# Antibody Fv substitutions against acylphosphatase

The target is an acylphosphatase from the Terrabacteria group.

Target sequence: MEAVHLLVSGTVQGVGYRAACRRAAESAGATGWVRNLDDGRVEAVVAGSREAVEAMVVWCHEGPRAAVVDRVEAAPLDAPPPGLADRFEVR

Starting Fv (heavy chain H:, light chain L:, each numbered sequentially): VH: QVQLQQSGAELMNPGASVKISCKSTGYTSPDYLIEWVKQRPGHGLEWMGEIGLEDGKPNHNEKFKGKAIFTADASSNTAYMELSSLTSEDSAVYYCAREDDDTGSGFAYWGQGTLVTVSA VL: DVLMTQTPLSLPVSLGDQASISCRSSQTLLDALGNNLLEWYLQKPGQSPKLLIYKASNRASGVPDRVSGSGSGTDFTLKISRVEAEDLGVYYCFQDRKIPVTFGGGTKLEIK

A model of the two together, with the target as the first chain:
Amino acid sequence: MEAVHLLVSGTVQGVGYRAACRRAAESAGATGWVRNLDDGRVEAVVAGSREAVEAMVVWCHEGPRAAVVDRVEAAPLDAPPPGLADRFEVR
Amino acid sequence: QVQLQQSGAELMNPGASVKISCKSTGYTSPDYLIEWVKQRPGHGLEWMGEIGLEDGKPNHNEKFKGKAIFTADASSNTAYMELSSLTSEDSAVYYCAREDDDTGSGFAYWGQGTLVTVSA
Amino acid sequence: DVLMTQTPLSLPVSLGDQASISCRSSQTLLDALGNNLLEWYLQKPGQSPKLLIYKASNRASGVPDRVSGSGSGTDFTLKISRVEAEDLGVYYCFQDRKIPVTFGGGTKLEIK
Repeated sequence: MEAVHLLVSGTVQGVGYRAACRRAAESAGATGWVRNLDDGRVEAVVAGSREAVEAMVVWCHEGPRAAVVDRVEAAPLDAPPPGLADRFEVR
Repeated sequence: QVQLQQSGAELMNPGASVKISCKSTGYTSPDYLIEWVKQRPGHGLEWMGEIGLEDGKPNHNEKFKGKAIFTADASSNTAYMELSSLTSEDSAVYYCAREDDDTGSGFAYWGQGTLVTVSA
Repeated sequence: DVLMTQTPLSLPVSLGDQASISCRSSQTLLDALGNNLLEWYLQKPGQSPKLLIYKASNRASGVPDRVSGSGSGTDFTLKISRVEAEDLGVYYCFQDRKIPVTFGGGTKLEIK
């Protein structure tokens, strides 16, 4: 069980990024959450198998069809944060 | 049980502008897009663009930049498309559509269509 | 733009026949997770399009088992195992992978 904290920069708000991220996470078998930041970035925590976490990092670099992702900052977490829901959440 | 209700048919003179509405009802999560699709009589379907209902930010098919303007009113859950400088090539049925929040792929919900007829 | 090519343009059948419609894209429709972002729609006369298949092979709610999708990458097929009257209309494939998202030209399924 691995976890990663992600910060996504670019044209990433107003393009359906959070909804698409949730769907991608459920497809990959990952849990966690995604939210919009006031500075225009998208923030996420993704937890799951190594394979699921790696797939989600790759997906976050792509985003939904209308997104233009300039940068993904990925920071491994020592453990999945406590209190994650059973399903990936949009916050 | 998302439903999309569009405004009624329009008969327009060439050169005029028309504004079509698409009201969304039913539960939705944030950050979803309303899609606009054009269908000319005897022709296929053509994606025109989309708009985020929450933030009002449009994304256009480049072909329709300058022809179509997308706006949104978050408080009424209504998206709008305005067509300008109408010609006979704009005579079509216009649909709004969107994806399902949970299963996510494909335009699961469609409005009933709005017929725009531009007189010759 | 991603070009979507459907064949045939018209498909006359008898009720009970199997029907098969092909869709080819000019670019791969696989996303980073390995999903094929390809849908099929049916538009019956006088109606809005209706989603039949998403992610190449998943049936939408209320779509009967006789309708199935297959394929990957750039080559996709819709099959109807036993055509019924309610299956008649125009079928469109659609790619949801790249802006602008694009439809195929349509295949009219009609009775001989």

All structures and effects here are computed predictions, not measurements.

## CDR-H1 and its neighborhood

The predicted affinity conferred by H:leucine 33 to isoleucine trails that of the parent sequence, initially the starting design. In CDR-H1, H:Leu33 rests against target Val15, and isoleucine keeps that contact while adding Gly16. The contacts do not explain the loss, though branching nearer the backbone may fit less comfortably.

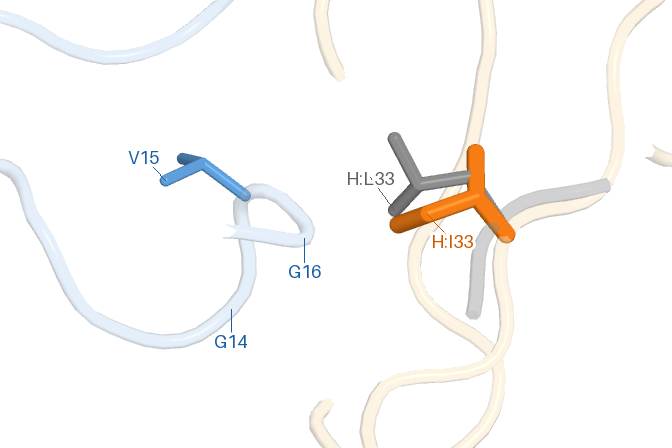
H:leucine 33 to isoleucine beside target Gly14, Val15 and Gly16, with the old side chain gray, the new one orange and target residues blue. Here and below, any dashes link polar atoms that lie close in one sampled model; the text goes by what most predictions agree on, which may be fewer bonds.

If H:proline 30 to alanine is introduced, the predicted verdict for binding is impairment. The proline grazes target Ala19 and Val90, whereas alanine makes no lasting contact. The ring may also help by stiffening CDR-H1.

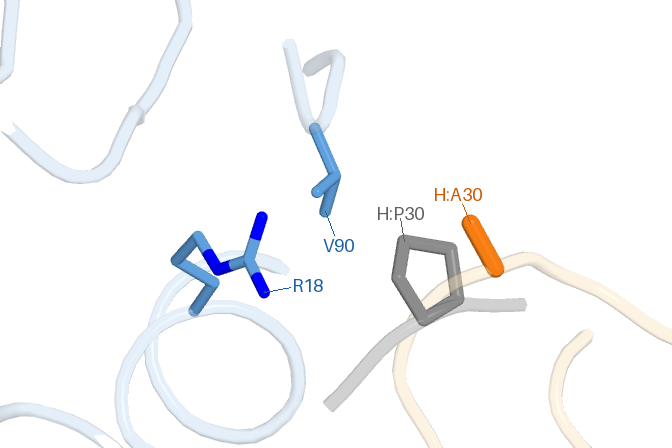
H:proline 30 to alanine, with target Arg18 and Val90.

## The loops around target Arg65

The variant combining H:aspartate 101 to glutamine, L:aspartate 31 to tyrosine and L:valine 101 to glutamine is predicted to bind far less strongly than the parent sequence. Originally, H:Asp101 (CDR-H3) has a backbone hydrogen bond with target Arg22, L:Asp31 (CDR-L1) brushes Glu62, and L:Val101 (CDR-L3) lies against Arg65. The variant cannot be placed reliably, so its contacts are unknown.

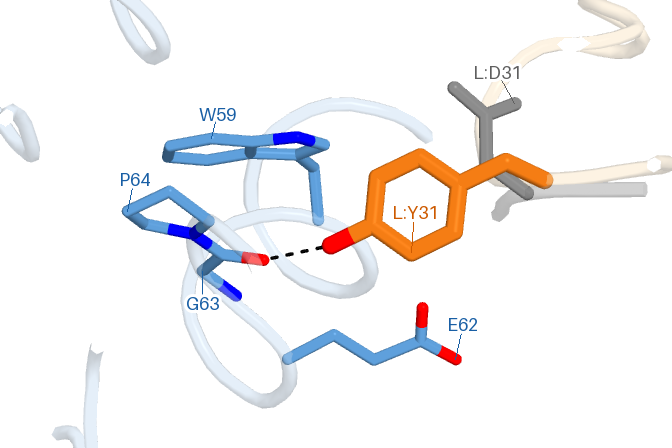
L:aspartate 31 to tyrosine, with target Trp59, Glu62, Gly63 and Pro64.

Should H:glutamate 50 to tyrosine, H:glycine 52 to glutamate, H:aspartate 55 to glutamine and H:threonine 103 to arginine be made, predicted recognition of the target improves. In CDR-H2, H:Tyr50 trades a salt bridge with target Arg65 for contact with Ala66, which L:Ile99 relinquishes. H:Glu52 reaches Gly14, where glycine had no steady contact, and H:Gln55 hydrogen-bonds to Gln13 instead of the Gly14 backbone. Position H:103 in CDR-H3 stays unengaged. Fuller coverage of these target loops may explain the gain, and all four substitutions enter the parent sequence.

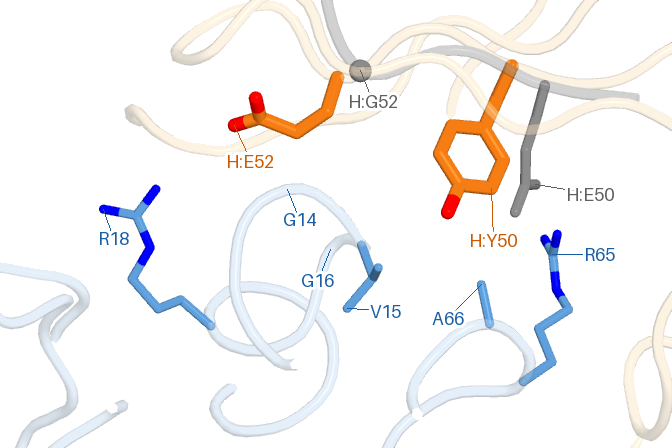
H:glutamate 50 to tyrosine and H:glycine 52 to glutamate, with target Gly14 to Gly16, Arg18, Arg65 and Ala66.

## CDR-H3, the light chain and the target helices

The predicted affinity conferred by H:aspartate 100 to asparagine, H:aspartate 102 to glutamate, L:leucine 33 to phenylalanine and L:isoleucine 99 to leucine falls far below that of the parent sequence. The pose shifts. In CDR-H3, H:Asp102 had salt bridges with target Arg22 and Arg87, but glutamate only skims Glu26. H:100 stays marginal, and L:Leu99 adds Ala66 to its Arg65 contact. In CDR-L1, phenylalanine keeps Trp59 but loses Ala24 and Ala55, suggesting that a flat ring fits this hydrophobic patch poorly.

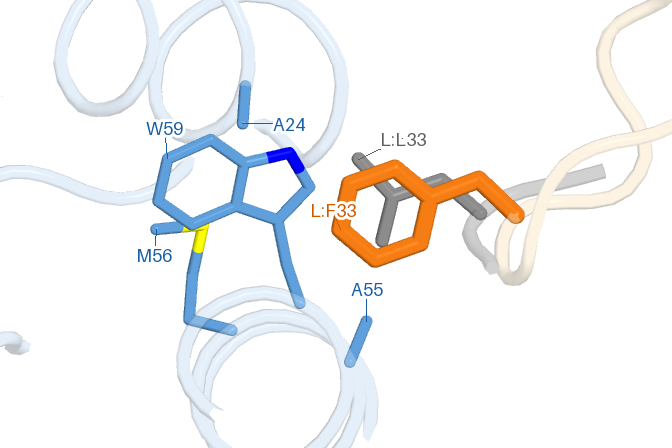
L:leucine 33 to phenylalanine, with target Ala24, Ala55, Met56 and Trp59.

If H:glutamate 99 to aspartate, L:alanine 32 to methionine and L:arginine 97 to valine are introduced, binding is expected to suffer. The shorter H:Asp99 keeps the salt bridge to target Arg23 but loses the packing. L:Met32 gains contact with Val58 and Glu62, while neighboring L:Leu33 leaves Ala24. In CDR-L3, L:Val97 cannot keep arginine's salt bridge to Glu62. The cost cannot be assigned to one substitution.

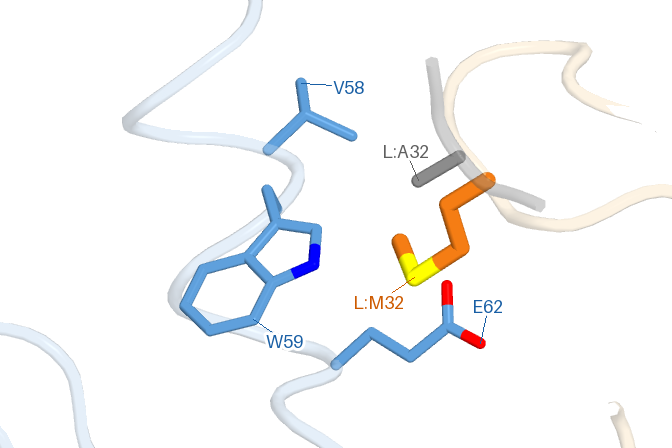
L:alanine 32 to methionine, with target Val58, Trp59 and Glu62.

## CDR-H2 and the target's arginines

With H:tyrosine 50 to isoleucine, H:glutamate 52 to aspartate, H:glutamate 54 to valine and H:aspartate 102 to serine, the variant is modelled to bind much less strongly than the parent sequence. H:Asp52 still meets target Gly14, but H:Ile50 loses Ala66, H:Val54 loses the Arg18 salt bridge, and H:Ser102 loses those to Arg22 and Arg87. H:Asp31 also loosens its hold on Arg18. Removing acids from such a basic surface plausibly outweighs a new bridge between H:Glu99 and Arg65.

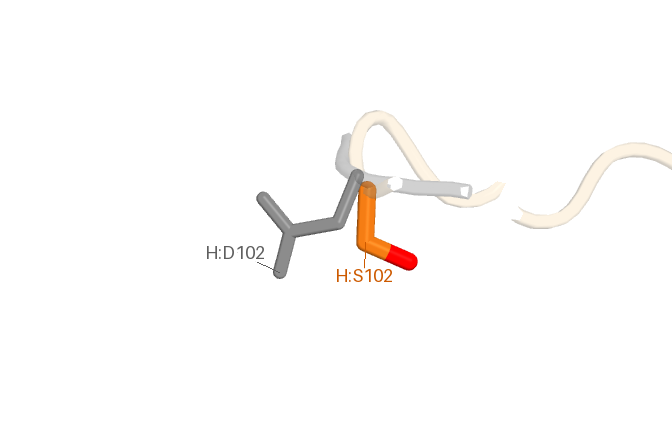
H:aspartate 102 to serine, with the old binder laid onto the new pose and no target residue close enough to draw.

Should H:glutamate 54 to asparagine, H:glutamate 99 to aspartate, H:aspartate 100 to glutamine and L:isoleucine 99 to threonine be made, predicted recognition deteriorates sharply. In the parent sequence, H:Glu54 pairs with target Arg18, H:Glu99 pairs with Arg23, H:Asp100 brushes Arg23, and L:Ile99 leans on Arg65. No trustworthy arrangement emerges, so reduced negative charge is only a possible cause.

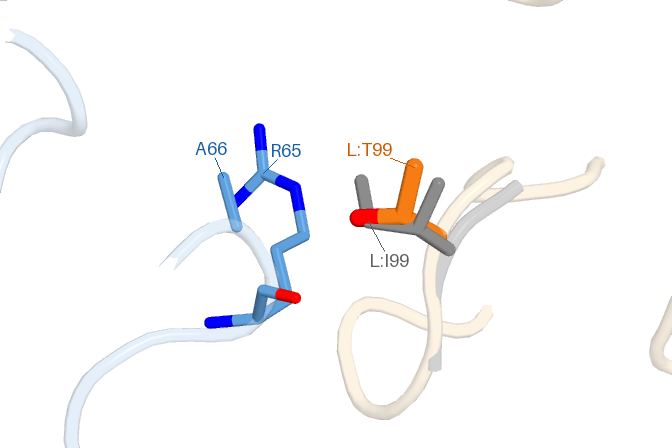
L:isoleucine 99 to threonine, with target Arg65 and Ala66.

The computed affinity conferred by H:tyrosine 50 to tryptophan, H:aspartate 102 to asparagine and L:arginine 97 to proline trails that of the parent sequence. The larger H:Trp50 covers target Arg65 as well as Ala66. However, neutral H:Asn102 only grazes Arg22, Glu26 and Arg87, and L:Pro97 gives up the Glu62 salt bridge. The extra aromatic surface apparently does not offset the other changes.

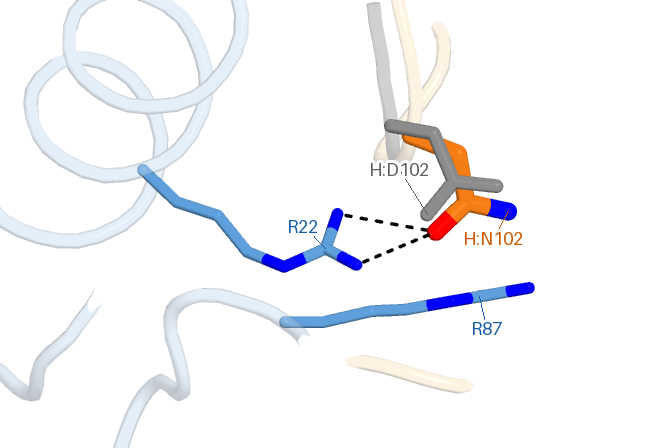
H:aspartate 102 to asparagine, with target Arg22 and Arg87.

If H:tyrosine 50 to valine, H:glutamate 52 to phenylalanine, H:aspartate 102 to proline and L:aspartate 96 to tryptophan are introduced, the predicted verdict is severe impairment. The original residues contact target Ala66, Gly14, Arg22 with Arg87, and Arg65, respectively. The variant's position is too uncertain to interpret, although replacing three acids with nonpolar residues probably suits an arginine-rich face poorly.

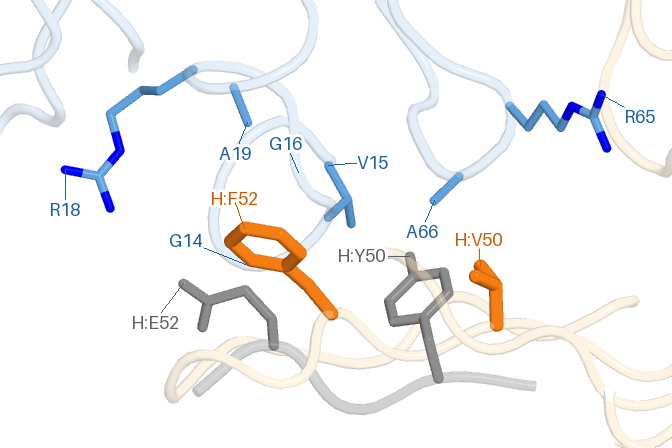
H:glutamate 52 to phenylalanine and H:tyrosine 50 to valine, with target Gly14 to Gly16, Arg18, Ala19, Arg65 and Ala66.

## Around target Arg23, Trp59 and Glu62

The variant carrying H:glutamate 99 to tryptophan, L:arginine 97 to tryptophan and L:isoleucine 99 to valine is predicted to bind about as strongly as the parent sequence, which stays in place. The tryptophans lie against target Arg23 and Glu62, replacing salt bridges, and L:Val99 still meets Arg65. L:Ala32 loses its backbone hydrogen bond with Glu62, and L:Leu33 leaves Ala24. Broad aromatic contact may compensate for charge pairing here.

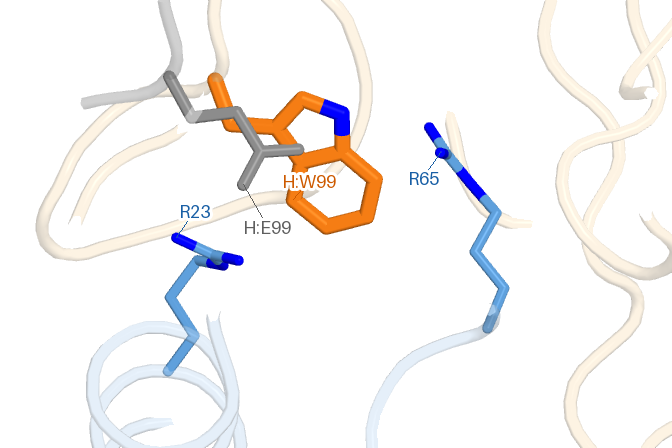
H:glutamate 99 to tryptophan, with target Arg23 and Arg65.

Should L:leucine 33 to isoleucine be made, predicted recognition improves, and the substitution joins the parent sequence. Both isomers touch target Ala24, Ala55 and Trp59. With isoleucine, L:Ala32 also settles against Glu62 and H:Asp31 against Gly16. Since nothing else is substituted, the gain belongs to this change, perhaps through better seating of CDR-L1.

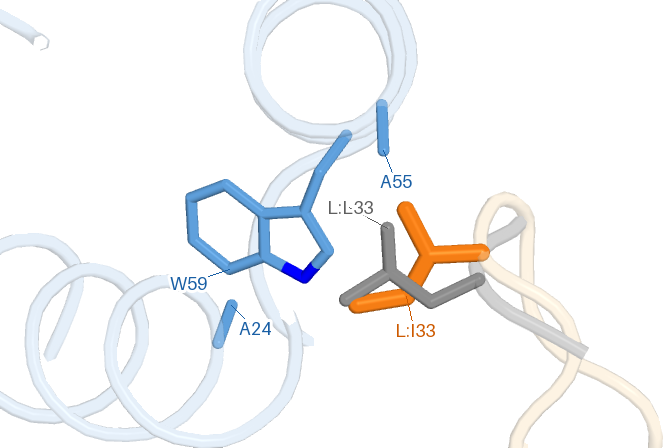
L:leucine 33 to isoleucine, with target Ala24, Ala55 and Trp59.

The predicted affinity conferred by H:aspartate 101 to glycine, H:aspartate 102 to tryptophan and L:valine 101 to tryptophan lags far behind that of the parent sequence. H:Gly101 makes only glancing contacts, and L:Trp101 adds target Ala66 to Arg65. H:Trp102 abandons Arg22 and Arg87 for Ala24 and Trp59, while L:Ile33 loses Trp59 and L:Arg97 its Glu62 salt bridge. The bulky CDR-H3 residue seems to compete with the light chain for the same patch.

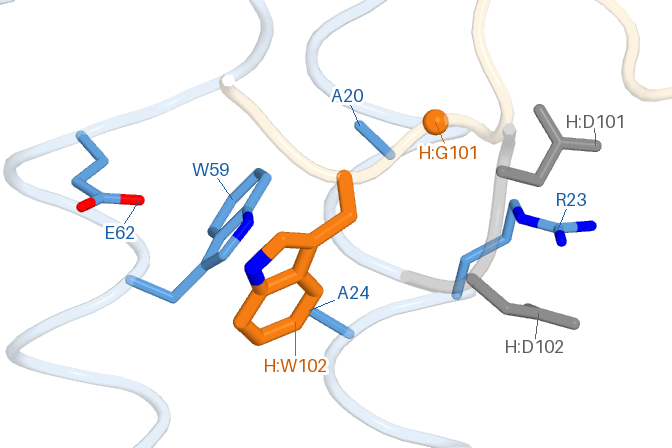
H:aspartate 102 to tryptophan and H:aspartate 101 to glycine, with the old binder laid onto the new pose and target Ala20, Arg23, Ala24, Trp59 and Glu62 drawn.

## Target Val15, Arg18 and Arg65

If H:aspartate 31 to glycine, H:tyrosine 50 to phenylalanine and H:aspartate 102 to glutamate are introduced, the predicted verdict is improvement, and all three are carried forward. H:Gly31 surrenders a salt bridge to target Arg18 and hydrogen bonds to the Tyr17 and Arg18 backbone, but H:Glu52 now pairs with Arg18. H:Phe50, lacking the hydroxyl, contacts Val15 as well as Ala66. H:Glu102 gives up the Arg22 salt bridge and Arg87 contact, yet it and H:Asp101 form backbone hydrogen bonds with Arg22. This glutamate also appeared in a much weaker prediction, so its own contribution is unclear.

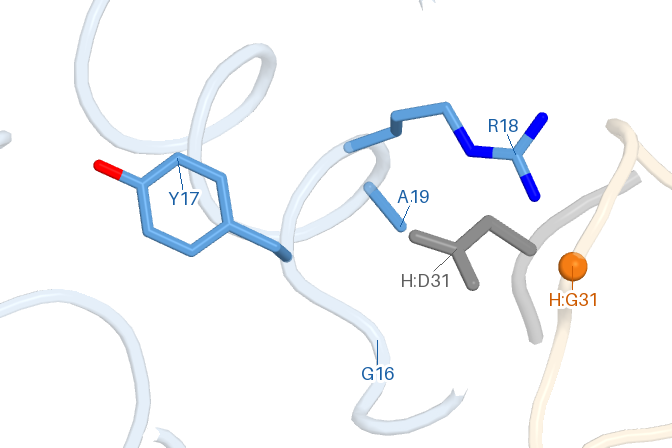
H:aspartate 31 to glycine, with target Gly16, Tyr17, Arg18 and Ala19.

The L:valine 101 to leucine variant is expected to bind about as strongly as the parent sequence and is not retained. Either side chain lies against target Arg65, although L:Asp96 loses its packing there with leucine. This CDR-L3 position appears to tolerate a slightly larger aliphatic residue.

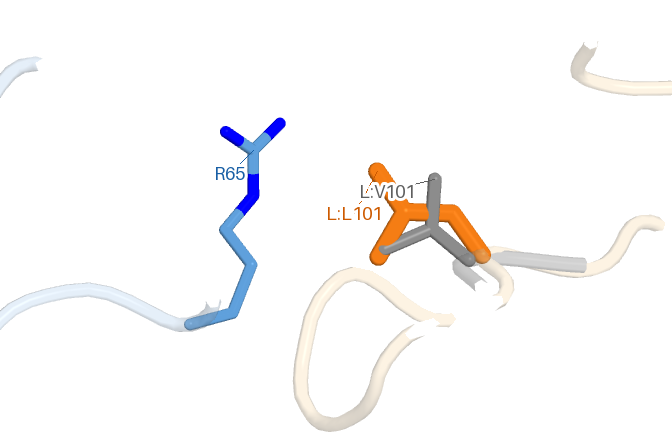
L:valine 101 to leucine, with target Arg65.

## The whole interface

The best design carries H:Gly31, H:Phe50, H:Glu52, H:Gln55, H:Glu102, H:Arg103 and L:Ile33. Its modelled interface is confident, and its predicted binding far exceeds that of the starting design.

Final sequences: VH: QVQLQQSGAELMNPGASVKISCKSTGYTSPGYLIEWVKQRPGHGLEWMGFIELEQGKPNHNEKFKGKAIFTADASSNTAYMELSSLTSEDSAVYYCAREDDERGSGFAYWGQGTLVTVSA VL: DVLMTQTPLSLPVSLGDQASISCRSSQTLLDAIGNNLLEWYLQKPGQSPKLLIYKASNRASGVPDRVSGSGSGTDFTLKISRVEAEDLGVYYCFQDRKIPVTFGGGTKLEIK

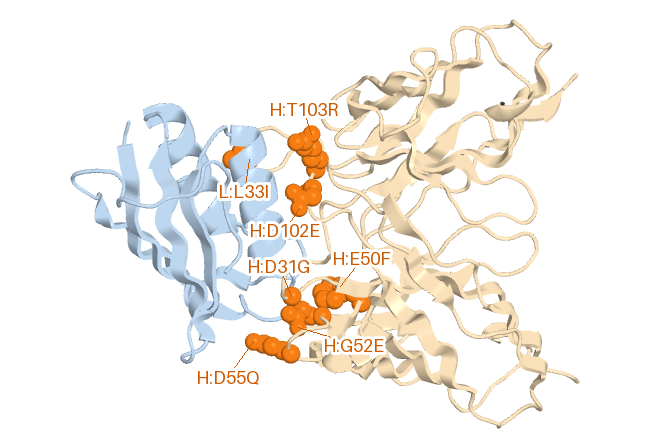
The final complex, with the target pale blue, the binder pale orange and side chains that differ from the start as orange spheres.

The predictions favor acids facing the target's arginines: H:Glu52 and H:Glu54 at Arg18, H:Glu35 and L:Asp96 at Arg65, and acidic H:101 and H:102 near Arg22. Individual salt bridges can be negotiable, since H:Asp31 is dispensable in the final setting and tryptophans together stand in for H:Glu99 at Arg23 and L:Arg97 at Glu62.

They also favor closely fitted hydrophobic residues: isoleucine at L:33 against Ala24, Ala55 and Trp59, leucine at H:33 and phenylalanine at H:50 around Val15, and modest aliphatic side chains at L:99 and L:101 against Arg65. H:Pro30 is worth keeping beside Val90, while H:Gln55 and H:Lys57 supply hydrogen bonds at Gln13.

The predictions argue against isoleucine at H:33 and alanine at H:30. Less certainly, because they were tested only in combination, they disfavor stripping several acids at once, neutral residues at H:54 or H:102, aliphatic residues at H:50, and large rings at L:33 or H:102.